The target was the large ribosomal subunit protein mL53 from Oomycota, or possibly one domain of it. The site comprised two loops and adjoining stretches of helix and strand.

Target sequence: MAARDVIRFLKKAEISFSSFDSRATGACEFYRQLNATKTKKVNPKCEVVYNVAVHGKSDPLIKLTFINDKQEKYHVPGRDVRDIFNDIEYHCSQIESDLEAQGKSMD

Starting antibody Fv: VH: EVQLVQSGAEVKKPGASVKVSCKASGYTFTSYPIHWVRQAPGQGLEWIGGISPLLDMTVYRRKFQGRVTMTADTSTSTVYMELSSLRSEDTAVYYCARQVYSGYFDVWGQGTLVTVSS VL: DVQVTQSPSSLSASVGDRVTITCRSSQSVQYDDVTNLLSWYLHKPGKAPQLLIYEASNRASGVPDRFSGSGSGTDFTLTISSLQPEDFATYYCMQYYNFPITFGQGTKVEIK

In silico complex, binder last:
């Protein structure tokens, strides 16, 4: 649900974490939800990338490029996937509001 | 007492597959990745790959990509390594090892001899 | 890929000798000012490998004080201060800074 809402606002999502980092459960789940077939169908133009992670001392990282070309970085060690989506949805709502003020819609 | 106990020796013909098990005990299985390392006769240690049961993710050494599959069964605390299209140079002792902290291996299984011969 | 080279490939020593084994990586395995992602293992025929040193210089639990590790960046050393009968084995360094994880070719320590 949240992944389908969020992907509408994205040009690219780059998710980086070590495959063996126990703090990366949220980042890993975020990647899996965005990379799901049903989610990709909502916005096929969005590139979803998992970067092979460095050793487990580097923080799990989510880097997003939004449809307005702004980039945001989310350092997410130990963060639950729901909290990750909540933070991202805040920025998505700002983009939607800006488009509405311009008399536009998401599609 | 952390232990990794591996399945018994296997004898295989070229072209076959082998599936080696590694049963973990004495710790929270999902919290620690398991790696596989082999040693062919007269050779050094060679890393094959690893699996995180927590993240359900794998990383394989490139030379094994396409021939190796690692899986985890959390209900039995067991990791499996399956190697297909076996060749004589795959004859080796195969070890599983538990990764801790920054990525080193603190506990190893007893090893499983896999012999590939006609 | 990070290549790891040990020296010597083998050595002969007597009980009580000081033994030094070196490990050189093709690129730095240093993560930060104090942390180097290199470990040392002891391996005897028919036995599982045993962790000796992690993060270049930290002795693993239960490993005797005669084993020590040092070095940073690309150059690392394992030292056995007074060789014991149980120390005749093959020793491997392992870098775990980048995938693929790689081992040195091994150093066989034999009875003189």
């Amino acid at each position: 649900m949240a992944a389908r809402d969020v992907i509408r606002f994205l040009k690219k999502a780059e998710i980086s974490f070590s495959s063996f980092d126990s703090r990366a459960t949220g980042a890993c789940e975020f990647y899996r939800q965005l990379n799901a077939t049903k989610t990709k169908k909502v916005n096929p133009k969005c590139e979803v990338v998992y970067n092979v992670a460095v050793h487990g001392k580097s923080d799990p990282l989510i880097k997003l490029t939004f449809i307005n070309d702004k980039q945001e970085k989310y350092h997410v060690p130990g963060r639950d996937v729901r909290d990750i989506f909540n933070d991202i949805e805040y920025h998505c709502s700002q983009i939607e509001s800006d488009l509405e003020a311009q008399g536009k819609s998401m599609d | 007492e952390v232990q990794l106990v591996q399945s018994g020796a296997e004898v295989k013909k070229p072209g076959a597959s082998v599936k080696v098990s590694c049963k973990a005990s004495g710790y929270t299985f999902t919290s620690y990745p398991i790696h596989w390392v082999r040693q062919a006769p007269g050779q050094g240690l060679e890393w094959i790959g690893g699996i995180s049961p927590l993240l359900d993710m794998t990383v394989y050494r490139r030379k094994f990509q396409g021939r190796v599959t690692m899986t985890a069964d959390t209900s039995t605390s067991t990791v499996y390594m399956e190697l297909s299209s076996l060749r004589s140079e795959d004859t080796a002792v195969y070890y599983c090892a538990r990764q801790v902290y920054s990525g080193y291996f603190d506990v190893w299984g007893q090893g499983t001899l896999v012999t590939v011969s006609s | 890929d990070v290549q790891v080279t040990q020296s010597p490939s083998s050595l002969s020593a007597s009980v009580g000798d000081r033994v030094t084994i070196t490990c050189r990586s093709s690129q730095s395995v240093q993560y930060d000012d104090v942390t180097n992602l290199l470990s040392w293992y002891l391996h005897k025929p028919g036995k599982a490998p045993q962790l000796l040193i992690y993060e270049a210089s930290n002795r693993a639990s239960g490993v005797p004080d005669r084993f020590s590790g040092s070095g940073s960046g690309t150059d690392f050393t394992l030292t056995i201060s007074s060789l014991q009968p149980e120390d005749f084995a093959t020793y491997y360094c392992m870098q775990y800074y980048n995938f693929p994880i790689t081992f040195g070719q091994g150093t066989k320590v034999e009875i003189k």

Residues were numbered sequentially along each chain, not by an antibody scheme. The prefixes H: and L: mark the binder's heavy and light chains, and unprefixed residues belong to the target. All structures and binding outcomes described here came from computational prediction, and none was measured. Each design was made from, and compared with, the best one so far, termed the template.

In design 1, L:F99A in CDR-L3 produced tighter predicted binding than the starting Fv. The starting Fv could not be placed reliably on the target, whereas the variant adopted a defined pose with L:Ala99 against Val54. The phenyl ring may have been too bulky for a close approach that a methyl group allowed. This design became the template.

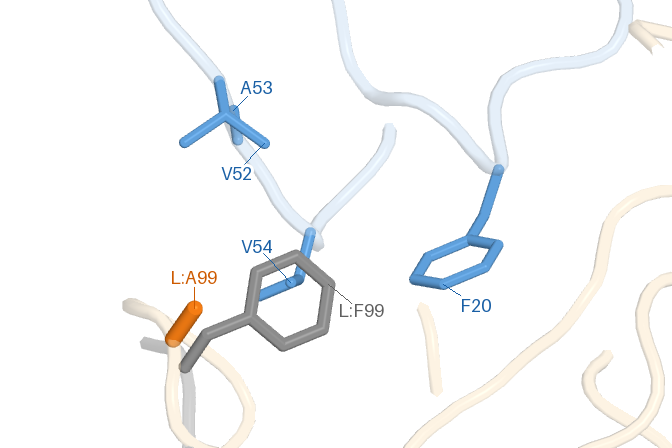
L:F99A with target Phe20, Val52, Ala53 and Val54, the old side chain in gray, the new one in orange and target residues in blue. Each close-up shows one of several predicted models, with close polar atoms joined by dashes; some don't hold up in repeat predictions, and the text doesn't count them.

The effect of H:L54R/L:L37I (design 2) on predicted binding was a large reduction. In the template, H:Leu54 in CDR-H2 lay against Ser22 and Thr25, and L:Leu37 in CDR-L1 against His55 and Lys57. The variant had no dependable placement. Either the long, charged arginine or the β-branched isoleucine could have disturbed this packing, and their effects could not be separated.

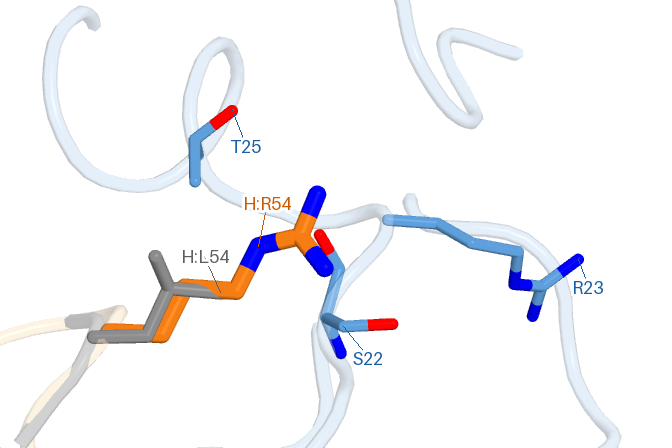
H:L54R, laid onto the template's pose, with target Ser22, Arg23 and Thr25.

For H:L54A/H:Q99H (design 3), modelled binding was about steady, and the template was kept. H:Ala54 still touched Ser22 but no longer reached Thr25, while H:His99 in CDR-H3 met Phe20 as the glutamine had. The Thr25 contact at this position therefore seemed dispensable, unless the histidine had offset its loss.

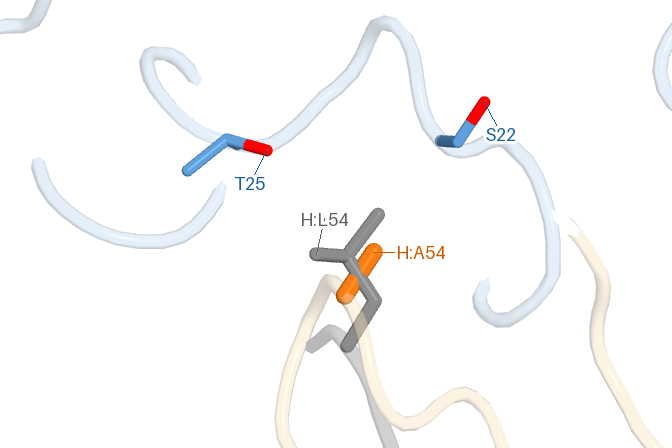
H:L54A with target Ser22 and Thr25.

In design 4, H:D56W in CDR-H2 produced much looser predicted binding than the template. H:Asp56 had formed a hydrogen bond to Arg32 through its backbone, and with tryptophan the complex became uncertain. Although that bond did not involve the side chain, a large indole could have displaced the loop, and the edit also removed a negative charge near the arginine.

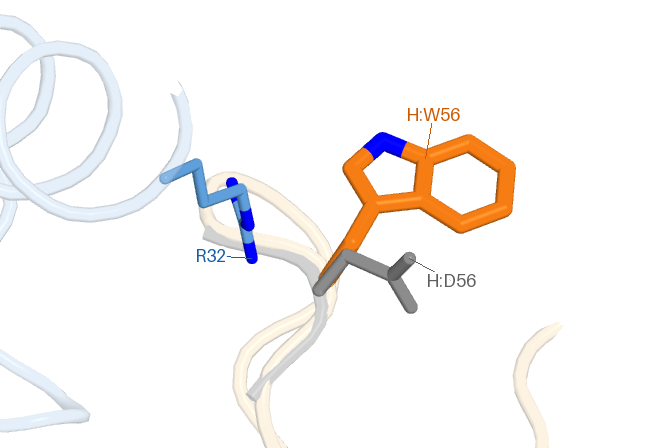
H:D56W with target Arg32.

The computed effect of L:T35R (design 5) was a large reduction in binding. L:Thr35 in CDR-L1 had rested against Lys57, and no reliable pose emerged after the edit. Arginine would have put a long, positively charged side chain beside the lysine, so repulsion and crowding were both plausible causes.

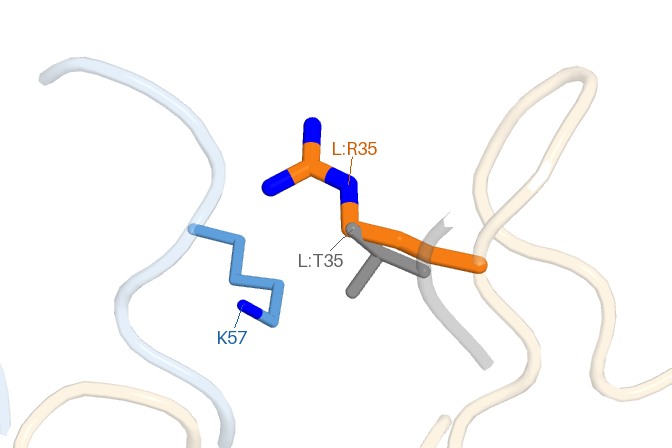
L:T35R with target Lys57.

For H:P33L (design 6), predicted binding was far lower. H:Pro33 in CDR-H1 had packed against Phe20, whereas the leucine variant could not be positioned with confidence. Proline offers an aromatic ring a compact surface and also restrains its own loop, and the larger, more flexible leucine may have served neither purpose.

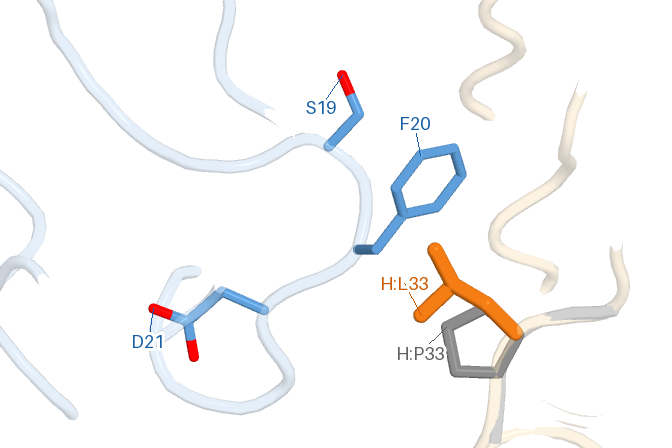
H:P33L, laid onto the template's pose, with target Ser19, Phe20 and Asp21.

Compared with the template, L:L37H/L:A99K (design 7) produced much looser modelled binding. L:Leu37 had contacted His55 and Lys57, and L:Ala99 had contacted Val54, but the variant's pose was too uncertain to assign contacts. Lysine returned bulk, now with a charge, to a position where trimming had helped, and histidine made an aliphatic contact more polar. Either edit could have been responsible.

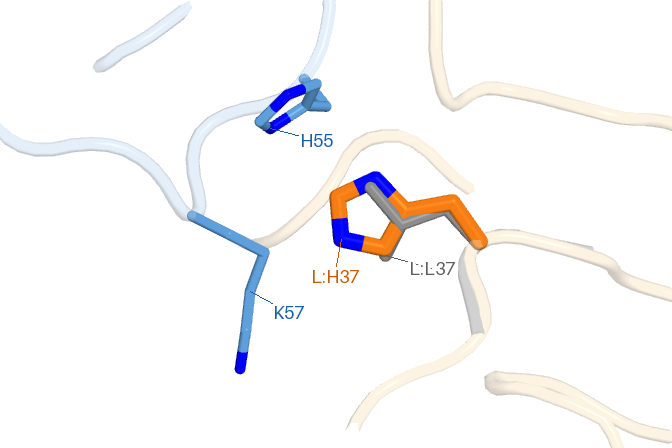
L:L37H, laid onto the template's pose, with target His55 and Lys57.

The effect of H:D56G (design 8) on predicted binding was a large reduction. The template's pose, with its hydrogen bond from the H:Asp56 backbone to Arg32, gave way to an ill-defined arrangement. Since both glycine and tryptophan fared badly, bulk alone could not explain this position. The aspartate may have supplied a favorable charge or helped to hold the loop in shape.

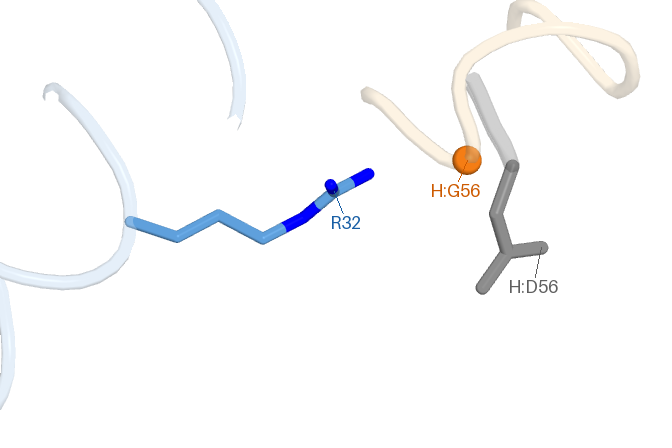
H:D56G with target Arg32.

For H:G103E (design 9), predicted binding was far higher. H:Gly103 in CDR-H3 had made no persistent contact, whereas the glutamate formed a salt bridge with Lys57. Its neighbor H:Ser102 shifted its packing from Lys57 to His55 and gained a hydrogen bond to the Phe20 backbone. L:Tyr31 lost its hydrogen bond to the Lys57 backbone and its packing against Ser58. The charge pair and the new CDR-H3 contacts apparently outweighed these losses. This design, carrying L:F99A/H:G103E, became the template.

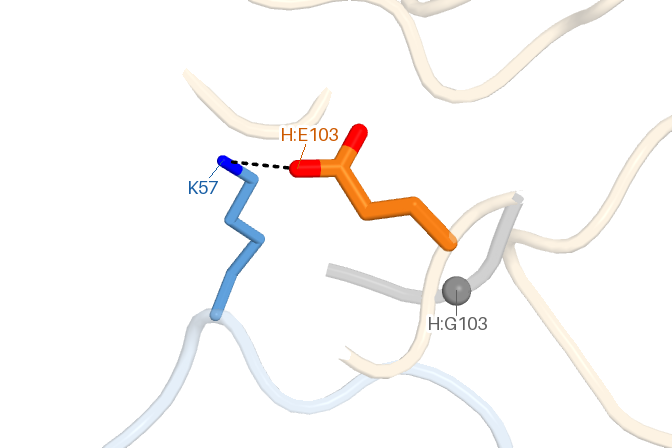
H:G103E with target Lys57.

In design 10, H:M57Q in CDR-H2 produced looser computed binding than the new template. H:Met57 had lain among Phe17, Ser19, Cys28 and Tyr50. Glutamine kept the contacts with Ser19 and Cys28 but lost both aromatic partners. The two side chains are similar in length, which suggested that this patch preferred a nonpolar thioether to a polar amide.

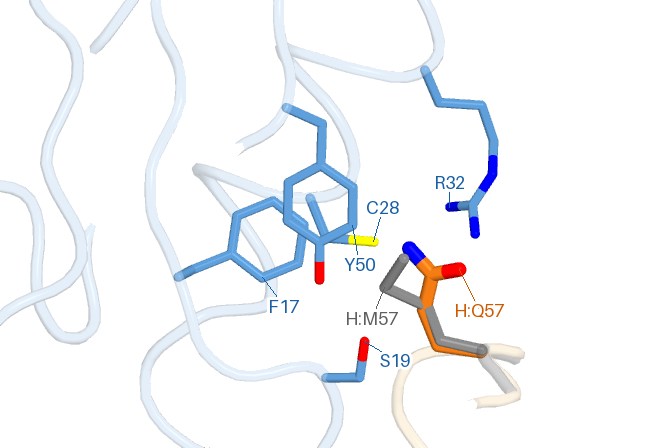
H:M57Q with target Phe17, Ser19, Cys28, Arg32 and Tyr50.

The predicted effect of H:L55K (design 11) was a large reduction in binding. H:Leu55 in CDR-H2 had nestled against Phe17, Ser19, Ala24, Thr25 and Cys28, with its backbone hydrogen-bonded to Arg32. The lysine variant yielded no trustworthy complex, probably because it would have buried a positive charge on an uncharged surface close to that arginine.

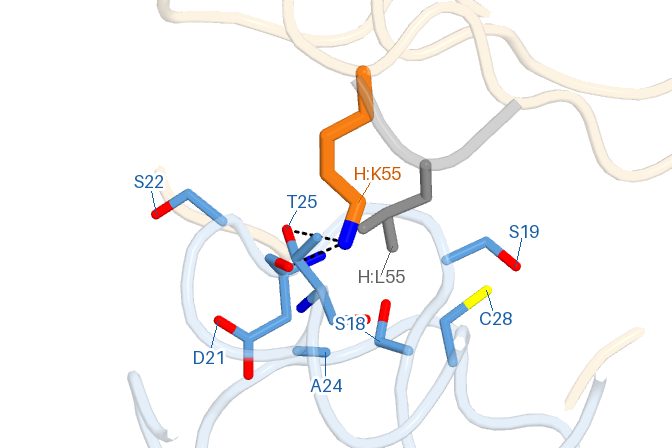
H:L55K with target Ser18, Ser19, Asp21, Ser22, Ala24, Thr25 and Cys28.

For H:L54V/H:D56G (design 12), modelled binding was lower. H:Val54 retained Ser22 but lost Thr25, and H:Gly56 only grazed Arg32, without the backbone hydrogen bond. H:Ser52 gained a contact with Phe20. Designs 3 and 8 pointed to the glycine as the likelier cause, although valine was never tried alone. A pose survived here, unlike in design 8, perhaps because H:Glu103 now provided another anchor.

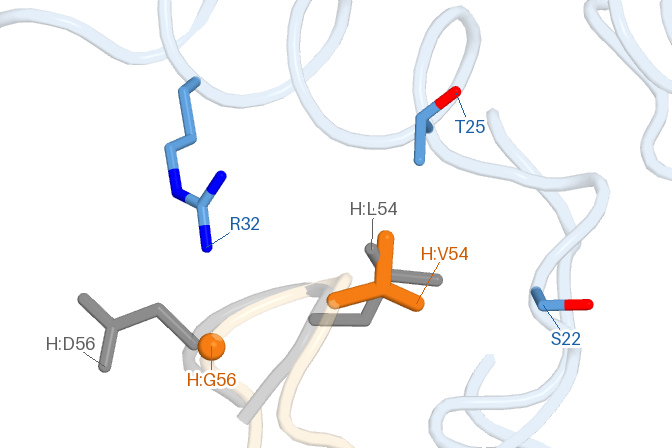
H:L54V/H:D56G with target Ser22, Thr25 and Arg32.

In design 13, L:T35D produced predicted binding roughly equivalent to the template's and was not carried forward. L:Thr35 had only brushed Lys57 in this template. The aspartate packed against that lysine and formed a salt bridge with it, and L:Tyr31 regained its packing against Ser58. Because Lys57 was already paired with H:Glu103, another carboxylate may have gained no more than it cost to strip of water.

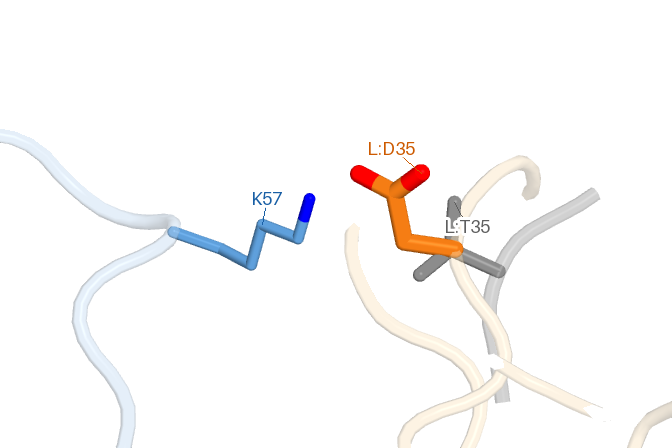
L:T35D with target Lys57.

The effect of L:N98A (design 14) on computed binding was a reduction. Asparagine and alanine at this CDR-L3 position both made only marginal contact with Val54, and H:Glu103 gained packing against Lys57. The contacts did not explain the loss.

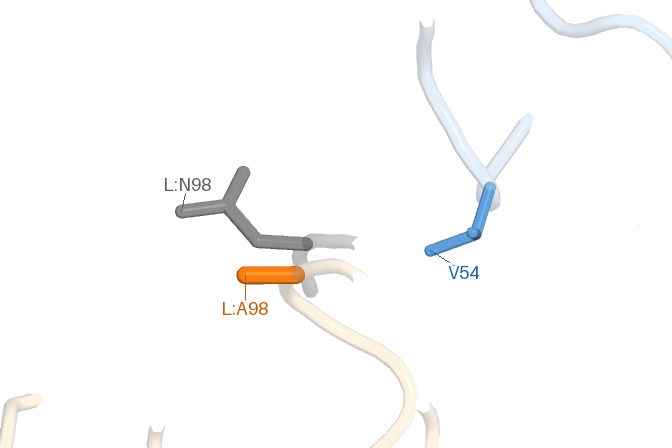
L:N98A with target Val54.

For L:Y31E (design 15), predicted binding was lower. L:Tyr31 in CDR-L1 had lain against His55 and Lys57, with a hydrogen bond to Ser58. Glutamate still touched Lys57, but it replaced the His55 packing with a hydrogen bond and lost the bond to Ser58. The broad ring and its hydroxyl appeared to be worth more here than another negative charge near the lysine.

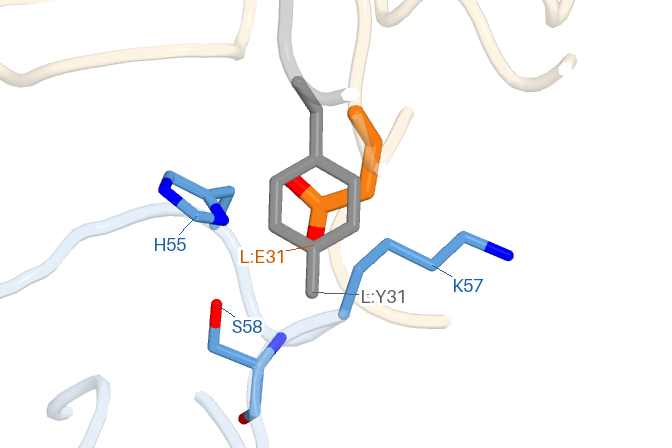
L:Y31E with target His55, Lys57 and Ser58.

Compared with the template, H:M57V/L:T35E (design 16) produced much looser modelled binding. H:Met57 had spanned Phe17, Ser19, Cys28 and Tyr50, while L:Thr35 had scarcely reached Lys57. The variant had no well-defined position on the target. As aspartate had been tolerated in place of L:Thr35, the more likely explanation was that the short, branched valine could not fill the methionine's space, but neither edit was tested alone.

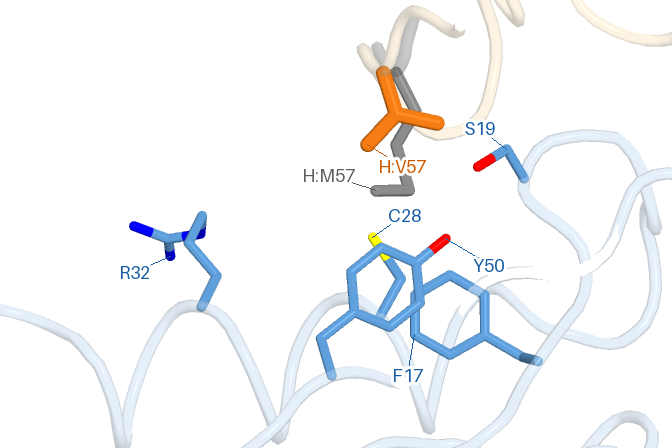
H:M57V with target Phe17, Ser19, Cys28, Arg32 and Tyr50.

The effect of H:S31D/H:I51H (design 17) on predicted binding was an improvement, and both edits entered the template. Neither H:Ser31 nor H:Asp31 in CDR-H1 made a lasting contact with the target, and H:His51 in CDR-H2 touched Phe20 as lightly as the isoleucine had. The contacts thus left the gain unexplained, and it could not be assigned to either edit.

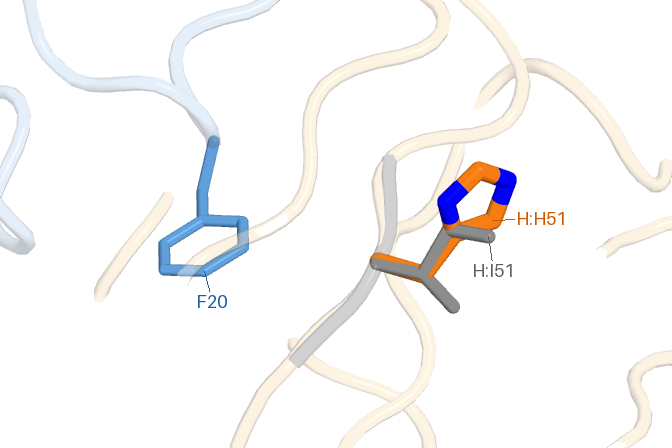
H:I51H with target Phe20.

For H:P33L/H:V59H (design 18), computed binding was far lower. H:Pro33 and the CDR-H2 residue H:Val59 had both pressed against Phe20, and the variant could not be placed reliably. H:P33L alone had been very damaging in design 6 and might have sufficed here, so the effect of the histidine remained unknown.

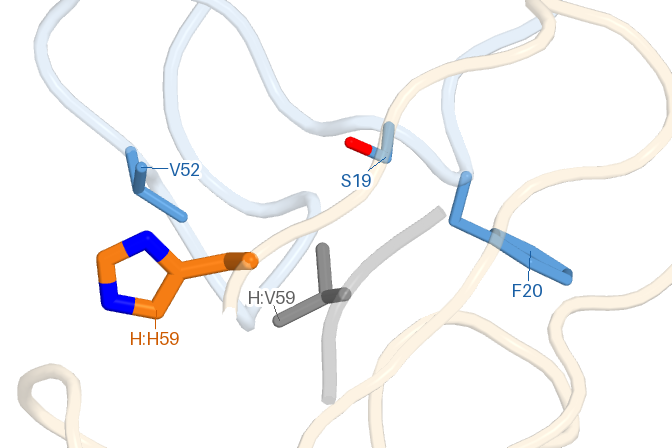
H:V59H with target Ser19, Phe20 and Val52.

The best design overall was design 17, which carried H:S31D/H:I51H/H:G103E/L:F99A. Its interface was predicted with confidence, and it was expected to bind far better than the starting Fv.

Final sequence: VH: EVQLVQSGAEVKKPGASVKVSCKASGYTFTDYPIHWVRQAPGQGLEWIGGHSPLLDMTVYRRKFQGRVTMTADTSTSTVYMELSSLRSEDTAVYYCARQVYSEYFDVWGQGTLVTVSS VL: DVQVTQSPSSLSASVGDRVTITCRSSQSVQYDDVTNLLSWYLHKPGKAPQLLIYEASNRASGVPDRFSGSGSGTDFTLTISSLQPEDFATYYCMQYYNAPITFGQGTKVEIK

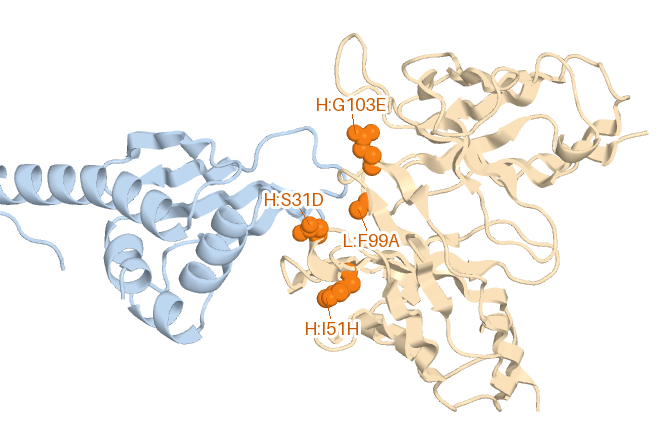
The whole final complex, with the target in pale blue, the binder in pale orange and the side chains that differ from the start as orange spheres.

Taken together, the predictions favored nonpolar heavy-chain residues over the surface around Phe17, Phe20 and Cys28. H:Leu55 and H:Met57 covered Phe17, Ser19 and Cys28, with the methionine extending to Tyr50. H:Pro33, H:His35 and H:Val59 surrounded Phe20, whose backbone was hydrogen-bonded by H:Ser102. The backbones of H:Leu55 and H:Asp56 engaged Arg32, and aspartate was preferred there to glycine or tryptophan. H:Leu54, against Ser22 and Thr25, appeared more tolerant of shortening.

At the loop from Val54 to Ser58, the predictions favored a small residue, L:Ala99, which met Val54 alongside L:Ile101, and an acidic one, H:Glu103, which joined L:Glu55 in pairing with Lys57. The aromatic L:Tyr31 and aliphatic L:Leu37 supplied packing against His55 and Lys57. L:Asn98 and the pair H:Asp31 and H:His51 were also preferred, for reasons the contacts did not reveal.

The predictions argued against charged or polar replacements for H:Leu55 and H:Met57, leucine in place of H:Pro33, bulk in place of L:Ala99, and a positive charge facing Lys57. Once H:Glu103 was present, further acids near that lysine brought no predicted gain, and one that replaced an aromatic contact was unfavorable.